On the target's surface, a proline stands in a short loop, with a leucine just before it and an isoleucine and another leucine just after. Few polar side chains interrupt this greasy stretch, yet the helices beside it carry many lysines and glutamates. A binder here has to satisfy both surfaces at once. The target is chorismate mutase from Lachnospiraceae, an enzyme that converts chorismate to prephenate; the chain used may be one domain of it.

Target sequence: MNELENLRCRIDAIDKELIAVFEKRMATVHDIAKYKIANNLPILNQGREEAIISKVSESIKNKEYTDSAIDFIKDIMKISKKYQEKLILEQK

The binder was a minibinder of 94 residues, and this was its starting form.

Starting binder sequence: QSPERALERLKRLFEEIMSSLFAKAKPTIKELQLAMLRLSSLQDDVEEAREAGEITEEQAAELEERISEAIELASEALEEAAEAEERRRRRRHR

Modelled complex:
Amino acid sequence: MNELENLRCRIDAIDKELIAVFEKRMATVHDIAKYKIANNLPILNQGREEAIISKVSESIKNKEYTDSAIDFIKDIMKISKKYQEKLILEQK
Amino acid sequence: QSPERALERLKRLFEEIMSSLFAKAKPTIKELQLAMLRLSSLQDDVEEAREAGEITEEQAAELEERISEAIELASEALEEAAEAEERRRRRRHR
């Protein structure tokens, strides 16, 4: 196996871990949205989103990745909002 | 016809959210929750367009102000609707 093929195998394994964690995150997003729907709460989390971005920026070890990590978590939160919209629209 | 510009698309999305919300005299809790979430998503879209240079800083600031005002109004309406629902629940529950 050449060096490129070995690196691709490594990224494939990492992607499996990433997807598994993403699924856990989405399951929690689901439960949070259901709770807010049931309790007539705003499905709006601006202060929480700012806190998440700040935590990602502070905790990332390789600072070369800071901008990418912020983009990453922002995109995940956008995906989560779209999923929550679907849950609201599915309410009877 | 020319492709729709980023500013006009963002304004149209805002108007669609507000029109759907005010289609009735008294929006439901579900409608208010949906509108607030969609307004939050629109804030993300405005910020992305600003960062990409597709709209000016002044255009982004104007849209952010309108969106923030809409969120405040929806939040006040949601609180009122939730309180009214709680009062109705208490009268039925002894």
């Amino acid at each position: 196996m050449n060096e490129l093929e070995n690196l691709r195998c490594r990224i494939d394994a990492i992607d499996k871990e990433l997807i598994a964690v993403f699924e856990k995150r989405m399951a929690t997003v689901h439960d949070i949205a259901k709770y807010k729907i049931a309790n007539n709460l705003p499905i709006l989390n601006q202060g929480r989103e700012e806190a998440i971005i700040s935590k990602v920026s502070e905790s990332i070890k390789n600072k070369e990745y800071t901008d990418s990590a912020i983009d990453f978590i922002k995109d995940i939160m956008k995906i989560s909002k779209k999923y929550q919209e679907k849950l609201i629209l599915e309410q009877k | 016809q020319s492709p729709e510009r980023a500013l006009e698309r963002l304004k149209r999305l805002f108007e669609e959210i507000m029109s759907s919300l005010f289609a009735k005299a008294k929006p439901t809790i579900k409608e208010l929750q949906l509108a607030m979430l969609r307004l939050s998503s629109l804030q993300d879209d405005v910020e992305e367009a600003r960062e990409a240079g597709e709209i000016t800083e002044e255009q982004a600031a104007e849209l952010e102000e309108r969106i923030s005002e809409a969120i405040e109004l929806a939040s006040e309406a949601l609180e009122e609707a939730a309180e009214a629902e709680e009062r109705r629940r208490r009268r039925r529950h002894r």

Every structure and every effect on binding described here was computed, taken from a structure prediction model's own assessment of the interface, and none was measured.

The proline was the target's Pro42, in the loop from Asn40 to Leu44. In the starting model, the binder's second helix did most of the work. Its Leu37 lay against the target's Ile43, Lys81, Gln84 and Glu85, and its Leu34 covered Glu85, Ile88 and Leu89. Around them, binder Arg38 paired with target Glu85, while binder Asp44, Asp45 and Glu48 met target lysines. From the third helix, binder Leu78 reached Leu41 and Pro42. Each candidate below was judged against the best design so far, called the parent.

The first candidate combined Lys30 to Ser, Leu37 to Ser and Leu78 to Tyr. It seems that this variant would bind the target far less strongly than the parent, by the model's prediction, so the parent stayed. Lys30 had packed on target Ile88 and Gln91 and hydrogen-bonded to the backbone of Gln91. The model could not place the altered binder with confidence, so its new contacts cannot be read. Small, polar Ser37 probably suited the greasy patch poorly, though the loss belongs to all the replacements together.

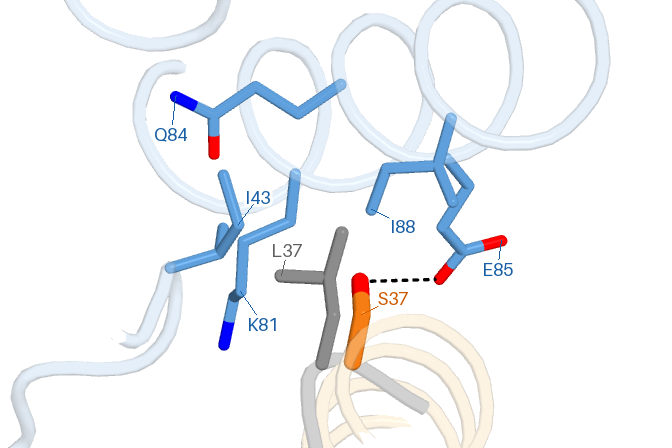
Close-up of Leu37 to Ser, with the old side chain in gray, the new one in orange, and the target's Ile43, Lys81, Gln84, Glu85 and Ile88 in blue. Dashes in these pictures mark polar contacts in a single prediction; the text goes by what most predictions agree on, which may be fewer bonds.

Next came Leu37 to Met with Asp44 to Met. As far as binding the target goes, the pair was predicted to be strongly detrimental, and the parent was kept. Met37 touched the same target residues as Leu37 had. Met44 packed on target Lys74, Lys78 and Lys81, but Asp44's salt bridge with Lys81 was gone, as was neighboring Asp45's with Lys78. Losing the latter may have contributed; the contacts do not show which replacement mattered more.

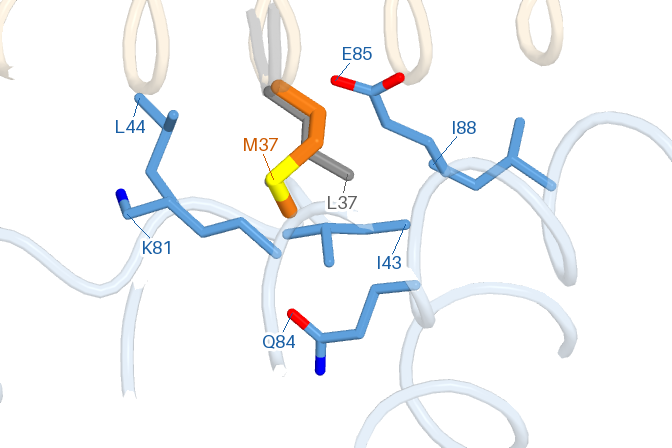
Close-up of Leu37 to Met beside the target's Ile43, Leu44, Lys81, Gln84, Glu85 and Ile88.

Another candidate carried Gln33 to Asn, Glu47 to Asp and Leu78 to Phe. Judged against the parent, this set conferred improved predicted binding to the target, and it became the new parent. Gln33, on the second helix, had hydrogen-bonded to the backbone of target Lys36 and Leu41; Asn33 did so with Leu41 and Ile43, still packing on Ile43. Phe78 kept Leu41 and Pro42 and added Asn40. Position 47 had no steady contact before or after. Binder Leu37 also gained target Leu44, while Met36 lost Pro42. The larger, aromatic Phe78 may have covered the loop better, but its share of the gain was not isolated.

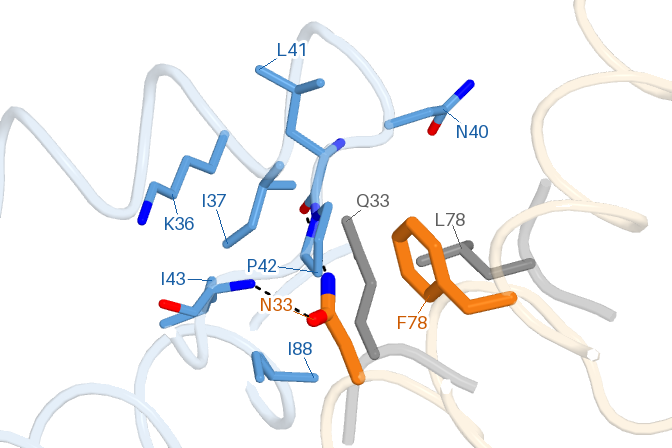
Close-up of Gln33 to Asn and Leu78 to Phe with the target's Lys36, Ile37, Asn40, Leu41, Pro42, Ile43 and Ile88.

The following candidate brought Asn33 to Phe, Leu34 to Ala and Ser41 to Phe. The binder bearing them was predicted to engage the target far less tightly than the parent did, and none was carried forward. Asn33 had been bonding to the loop's backbone, Leu34 had been packing on Glu85, Ile88 and Leu89, and Ser41 had made only marginal contact with the target's helix. No reliable placement emerged for the new side chains. Phe33 could not supply Asn33's side-chain hydrogen bonds, and Ala34 offered less surface; either might have hurt.

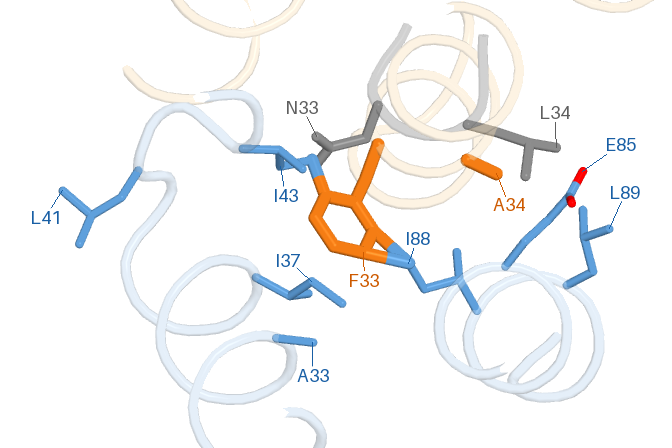
Close-up of Asn33 to Phe and Leu34 to Ala with the target's Ala33, Ile37, Leu41, Ile43, Glu85, Ile88 and Leu89.

Asp45 to Met and Phe78 to Tyr were then combined. It seems that this variant would bind the target far less strongly than the parent, again as a prediction, and the parent held. Tyr78 kept Phe78's packing on target Asn40, Leu41 and Pro42, and even hydrogen-bonded to the backbone of Asn40 and Leu41. Met45, however, had no steady contact where Asp45 had formed a salt bridge with target Lys78. Elsewhere, binder Asn33 lost its bond to Leu41, and binder Gln43 lost one to target Gln46. The missing charge at 45 is a plausible part of the cost, but Tyr78 cannot be cleared of blame.

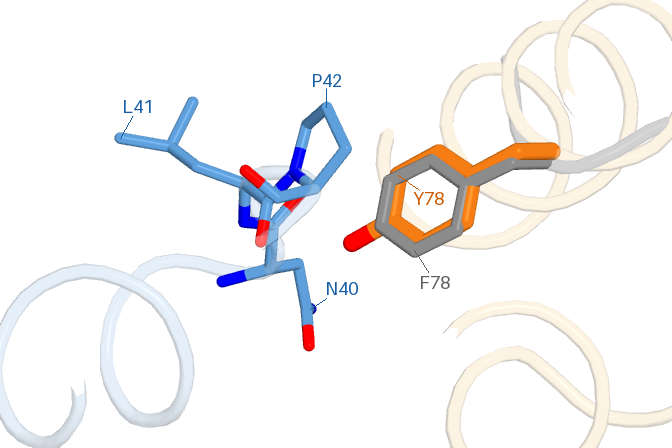
Close-up of Phe78 to Tyr against the target's Asn40, Leu41 and Pro42.

Met36 to Leu and Arg38 to Met made up the next candidate. As far as binding the target goes, the combination was predicted to be detrimental, and the parent remained. Leu36 still packed on target Leu44, just as Met36 had. Met38 still lay against target Glu85 but lacked the positive charge that had given Arg38 its salt bridge there. That loss may explain the result, although binder Ser41 gained a hydrogen bond to the same glutamate.

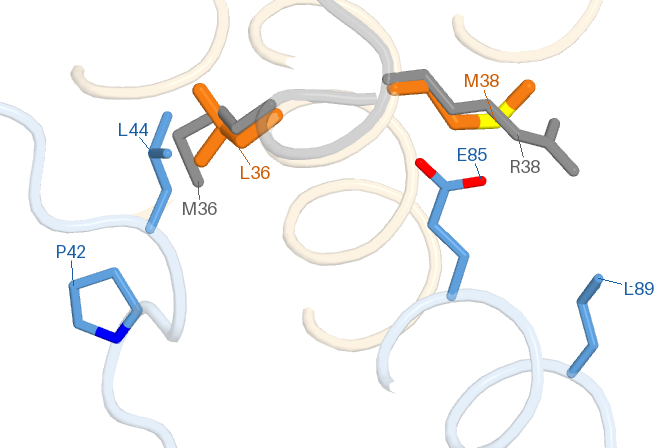
Close-up of Arg38 to Met and Met36 to Leu near the target's Pro42, Leu44, Glu85 and Leu89.

A further candidate paired Asn33 to Leu with Asp44 to Trp. Judged against the parent, it conferred greatly diminished predicted binding to the target, so neither replacement was kept. Leu33 still packed on target Ile43 but gave up Asn33's hydrogen bonds to the backbone of Leu41 and Ile43. Trp44 spread over target Glu49, Lys74, Met77 and Lys78, yet lost Asp44's salt bridge with Lys81. Packing by binder Ile29 on Asn40 and by Met36 on Leu44 also disappeared. The added hydrophobic surface probably did not repay the lost polar contacts.

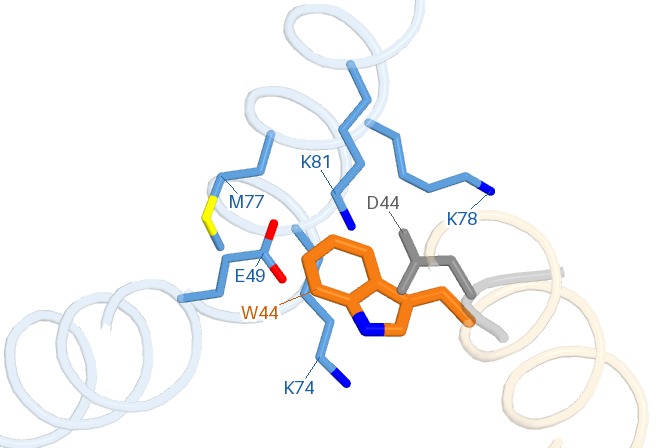
Close-up of Asp44 to Trp among the target's Glu49, Lys74, Met77, Lys78 and Lys81.

Ser41 to Asn and Asp44 to Met were tried together next. The binder bearing them was predicted to engage the target more tightly than the parent did, and both passed into the new parent. Ser41 had made only weak contact; Asn41 packed on target Lys78 and Lys81 and hydrogen-bonded to Lys81 and to the backbone of Lys78. Met44 packed on Lys74 and Lys78 but no longer had Asp44's salt bridge with Lys81. Asn41's new polar contacts may have made up for that. Binder Ile71, on the third helix, also came to rest on target Gln46.

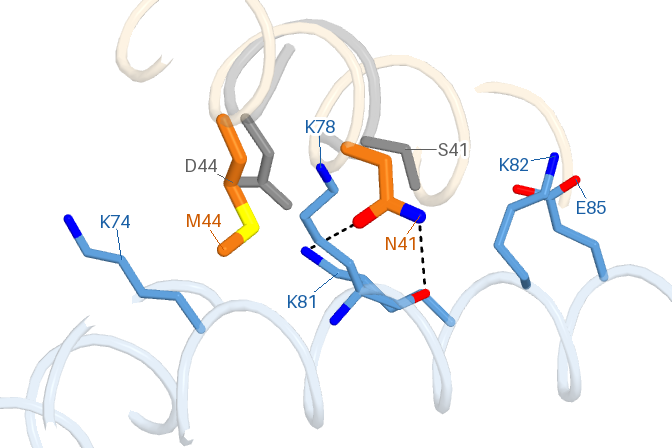
Close-up of Ser41 to Asn and Asp44 to Met with the target's Lys74, Lys78, Lys81, Lys82 and Glu85.

The candidate after that held Leu37 to Gln, Ser40 to Val and Phe78 to Met. It seems that this variant would bind the target far less strongly than the parent, according to the prediction, and the parent was retained. Leu37 had covered target Ile43, Leu44, Lys81, Gln84 and Glu85; Ser40 had packed on Leu44 and hydrogen-bonded to Lys81; Phe78 had covered Asn40, Leu41 and Pro42. The model settled on no trustworthy arrangement for the replacements. A polar Gln37 in greasy surroundings is a likely contributor, but not a proven one.

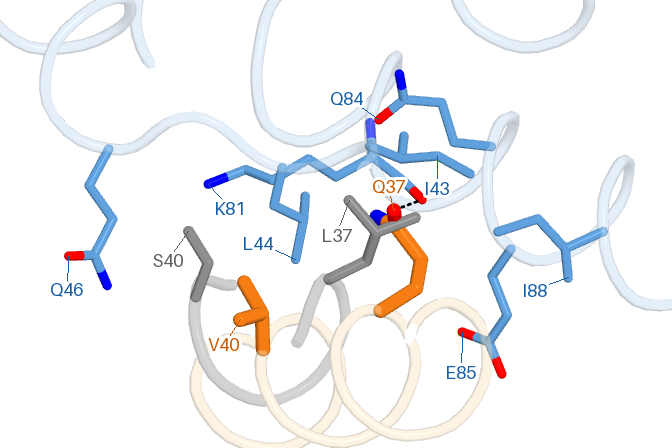
Close-up of Leu37 to Gln and Ser40 to Val with the target's Ile43, Leu44, Gln46, Lys81, Gln84, Glu85 and Ile88.

Lys30 to Gly was next joined to Ile71 to Lys. As far as binding the target goes, the two were predicted to be detrimental, and the parent was unchanged. Lys30 had packed on target Ile88 and hydrogen-bonded to the backbone of Gln91; Gly30, with no side chain to offer, left only slight contact with Ile88. Lys71 exchanged packing on target Gln46 for a hydrogen bond to it, while binder Gln43 lost its own bond there. The emptied position 30 probably accounts for some of the decline.

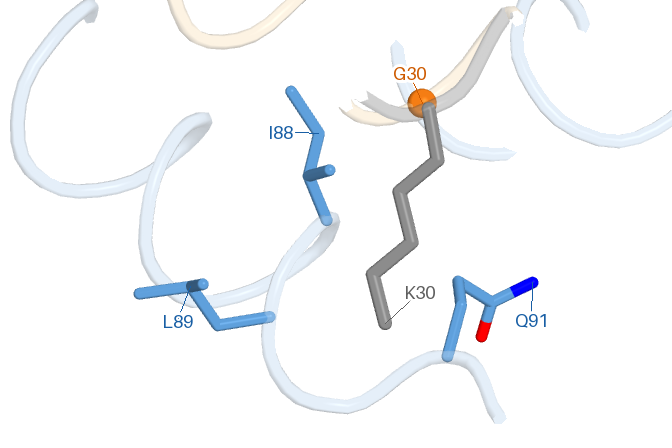
Close-up of Lys30 to Gly near the target's Ile88, Leu89 and Gln91.

Lys30 to Phe and Glu51 to Trp followed. Judged against the parent, they conferred diminished predicted binding to the target, and the parent stood. Phe30 packed on target Ile88 and Leu89 but lost the hydrogen bond to Gln91's backbone. Glu51 had sat near target Asp71, a like charge; Trp51 removed that clash without finding a steady contact. Binder Ile71 also left Gln46. More greasy contact at 30 apparently did not compensate for the lost hydrogen bond.

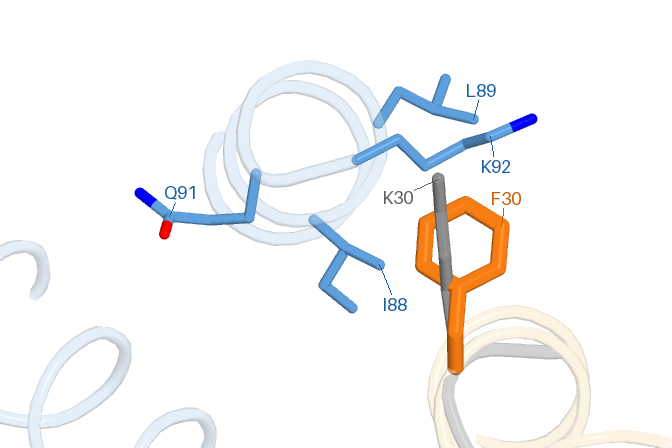
Close-up of Lys30 to Phe with the target's Ile88, Leu89, Gln91 and Lys92.

The next candidate united Lys30 to Glu, Arg38 to Lys and Ile71 to Gln. The binder bearing them was predicted to engage the target less tightly than the parent did, and nothing was carried forward. Glu30 kept Ile88 but not the bond to Gln91's backbone. Lys38 packed on target Glu85 without Arg38's salt bridge, despite keeping the positive charge. Gln71 had only faint contact with Gln46, and binder Met36 lost Leu44. The lost polar links at 30 and 38 may together explain the drop.

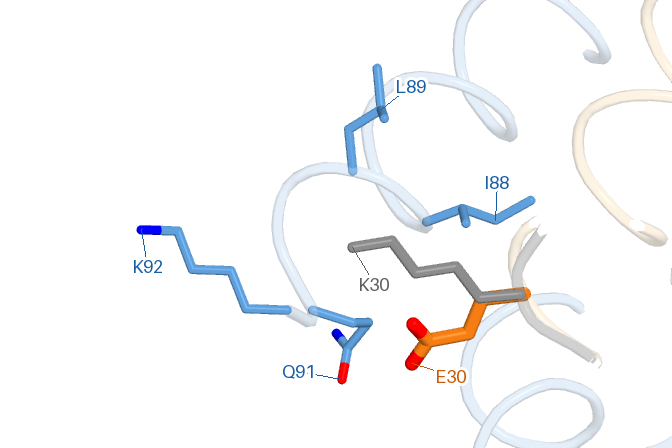
Close-up of Lys30 to Glu with the target's Ile88, Leu89, Gln91 and Lys92.

Glu48 to Val and Glu51 to Ile were then introduced. It seems that this variant would bind the target less strongly than the parent, in the model's prediction, so the parent was kept. Glu48 had formed a salt bridge with target Lys78 while lying near the like-charged Asp75, and Glu51 had lain near Asp71. Neither new side chain made steady contact. Uncharged Val48 could not hold Lys78 as Glu48 had, and that loss probably outweighed any relief from repulsion.

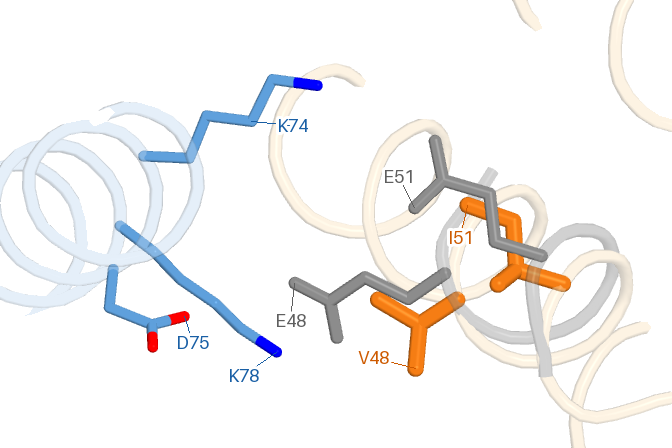
Close-up of Glu48 to Val and Glu51 to Ile near the target's Lys74, Asp75 and Lys78.

Asn33 to Tyr, Met44 to Leu and Phe78 to Glu formed another candidate. As far as binding the target goes, they were predicted to be strongly detrimental, and the parent survived. Asn33 had bonded to the backbone of Leu41 and Ile43, Met44 had packed on Lys74 and Lys78, and Phe78 had covered the proline loop. The modelled binding position was too uncertain to show what replaced these contacts. A charged Glu78 facing that greasy loop is a reasonable suspect, though not an isolated one.

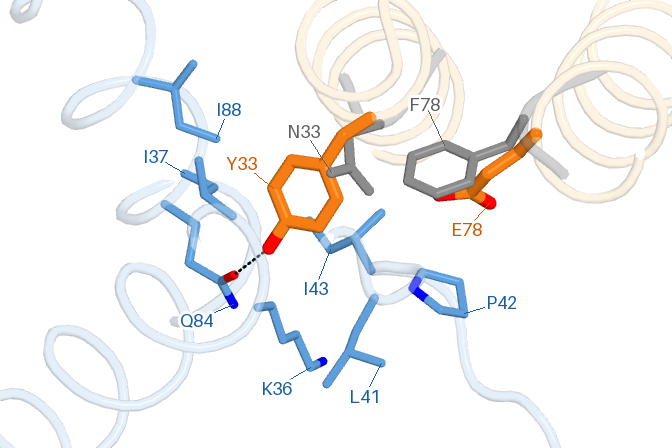
Close-up of Asn33 to Tyr and Phe78 to Glu with the target's Lys36, Ile37, Leu41, Pro42, Ile43, Gln84 and Ile88.

Then came Lys30 to Asp, Leu37 to Tyr and Asn41 to Gln. Judged against the parent, this set conferred greatly diminished predicted binding to the target, and the parent remained in place. It disturbed Lys30's link to Gln91, Leu37's broad packing, and Asn41's contacts with Lys78 and Lys81. Because the new pose was unreliable, the contacts cannot say which change did the damage. The bulkier, more polar Tyr37 may have fitted poorly.

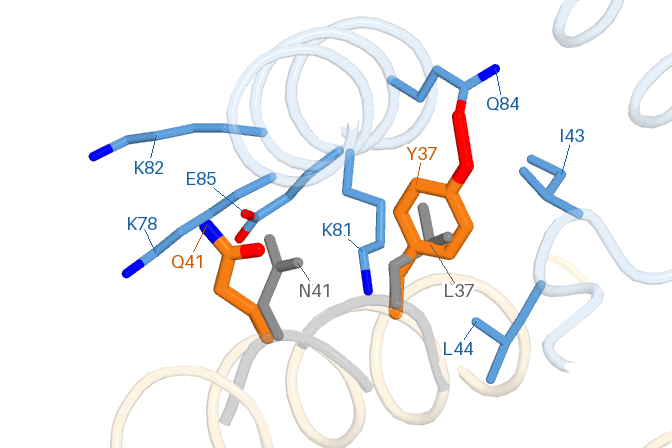
Close-up of Leu37 to Tyr and Asn41 to Gln with the target's Ile43, Leu44, Lys78, Lys81, Lys82, Gln84 and Glu85.

Leu37 to Met was tested again, now with Phe78 to Leu. The binder bearing both was predicted to engage the target less tightly than the parent did, and neither was adopted. Met37 kept most of Leu37's packing but lost target Glu85. Leu78, smaller than Phe78, held only Pro42 and let go of Asn40 and Leu41. Binder Asn41 also lost its bond to Lys81. Reduced cover over the loop may be part of the reason.

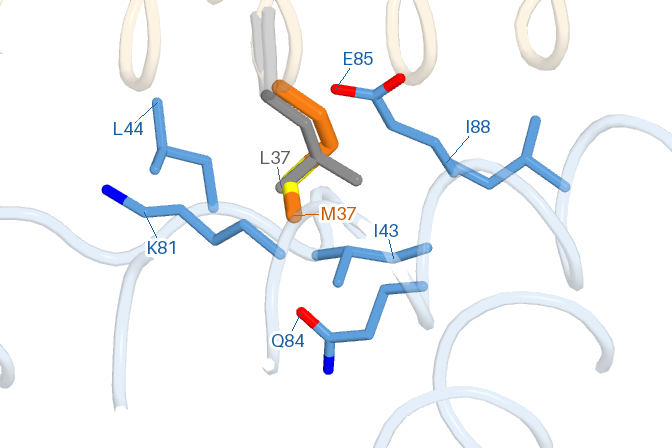
Close-up of Leu37 to Met with the target's Ile43, Leu44, Lys81, Gln84, Glu85 and Ile88.

Leu34 to Phe was likewise combined with Leu37 to Met. It seems that this variant would bind the target far less strongly than the parent, as predicted, and the parent persisted. Phe34 kept target Glu85 and Leu89 and added Ile88, while Met37 again lost Glu85. Nearby, binder Arg38 lost its salt bridge with Glu85, and Asn41 traded its bonds to Lys81 and Lys78's backbone for one to Glu85. Those polar losses probably outweighed the extra packing.

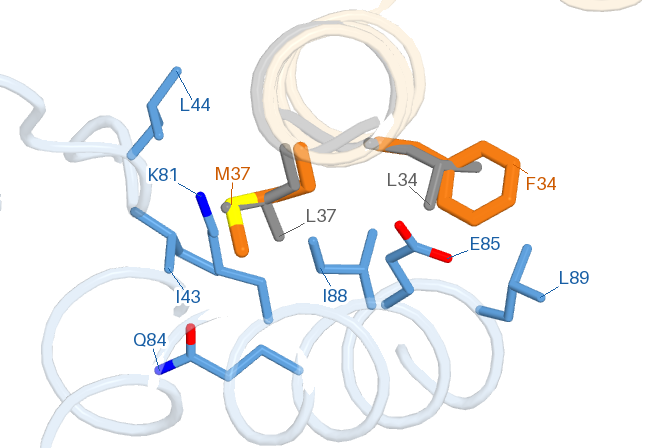
Close-up of Leu37 to Met and Leu34 to Phe with the target's Ile43, Leu44, Lys81, Gln84, Glu85, Ile88 and Leu89.

The last candidate put Met36 to Tyr beside Arg38 to Tyr. As far as binding the target goes, the pair was predicted to be detrimental, and the parent was left as it was. Tyr36 moved from target Leu44 to Pro42 and Ile43. Tyr38 packed on Glu85 and hydrogen-bonded to it, but, being neutral, could not restore Arg38's salt bridge. Binder Asn33 lost its bond to Leu41, and Asn41 its bond to Lys78's backbone. These losses may have outweighed new packing on Ile88 and Leu89 by neighboring residues.

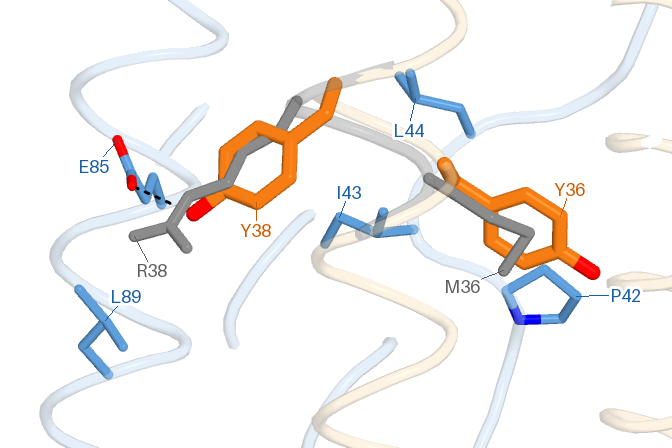
Close-up of Met36 to Tyr and Arg38 to Tyr with the target's Pro42, Ile43, Leu44, Glu85 and Leu89.

The overall best was therefore the parent formed by Ser41 to Asn and Asp44 to Met, on top of Gln33 to Asn, Glu47 to Asp and Leu78 to Phe. Its predicted binding was far stronger than that of the starting design.

Final binder sequence: QSPERALERLKRLFEEIMSSLFAKAKPTIKELNLAMLRLSNLQMDVDEAREAGEITEEQAAELEERISEAIELASEAFEEAAEAEERRRRRRHR

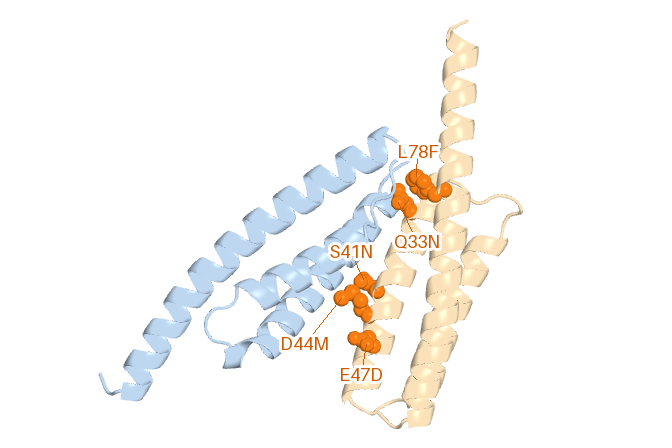
The whole final complex, with the target in pale blue, the binder in pale orange, and the side chains that differ from the start shown as orange spheres.

For this target, the predictions favored a greasy center framed by well-placed polar groups. At binder position 37, Leu was preferred over every replacement tried, and at 34 Leu outlasted both smaller Ala and larger Phe. At 78, Phe was favored against the loop around Pro42; Tyr, Met, Glu and a return to Leu all appeared in weaker candidates. Position 33 called for a compact polar side chain, and Asn served there by bonding to the loop's backbone, whereas Phe, Leu and Tyr did not prosper.

Around that center, Lys30 and Arg38 were worth keeping for their links to target Gln91 and Glu85. Asp45 and Glu48 suited target Lys78, and Asn41 suited Lys78 and Lys81. Met44 was accepted alongside Asn41, so an acid was not essential at every position near the lysines. Removing Glu51's like charge brought no visible benefit in the combinations tried. What the predictions advised against was polar or charged groups facing the greasy loop without a suitable partner, and extra hydrophobic bulk bought at the price of a salt bridge or hydrogen bond. Since every candidate changed several residues together, these remain preferences for each position, not separately proven effects.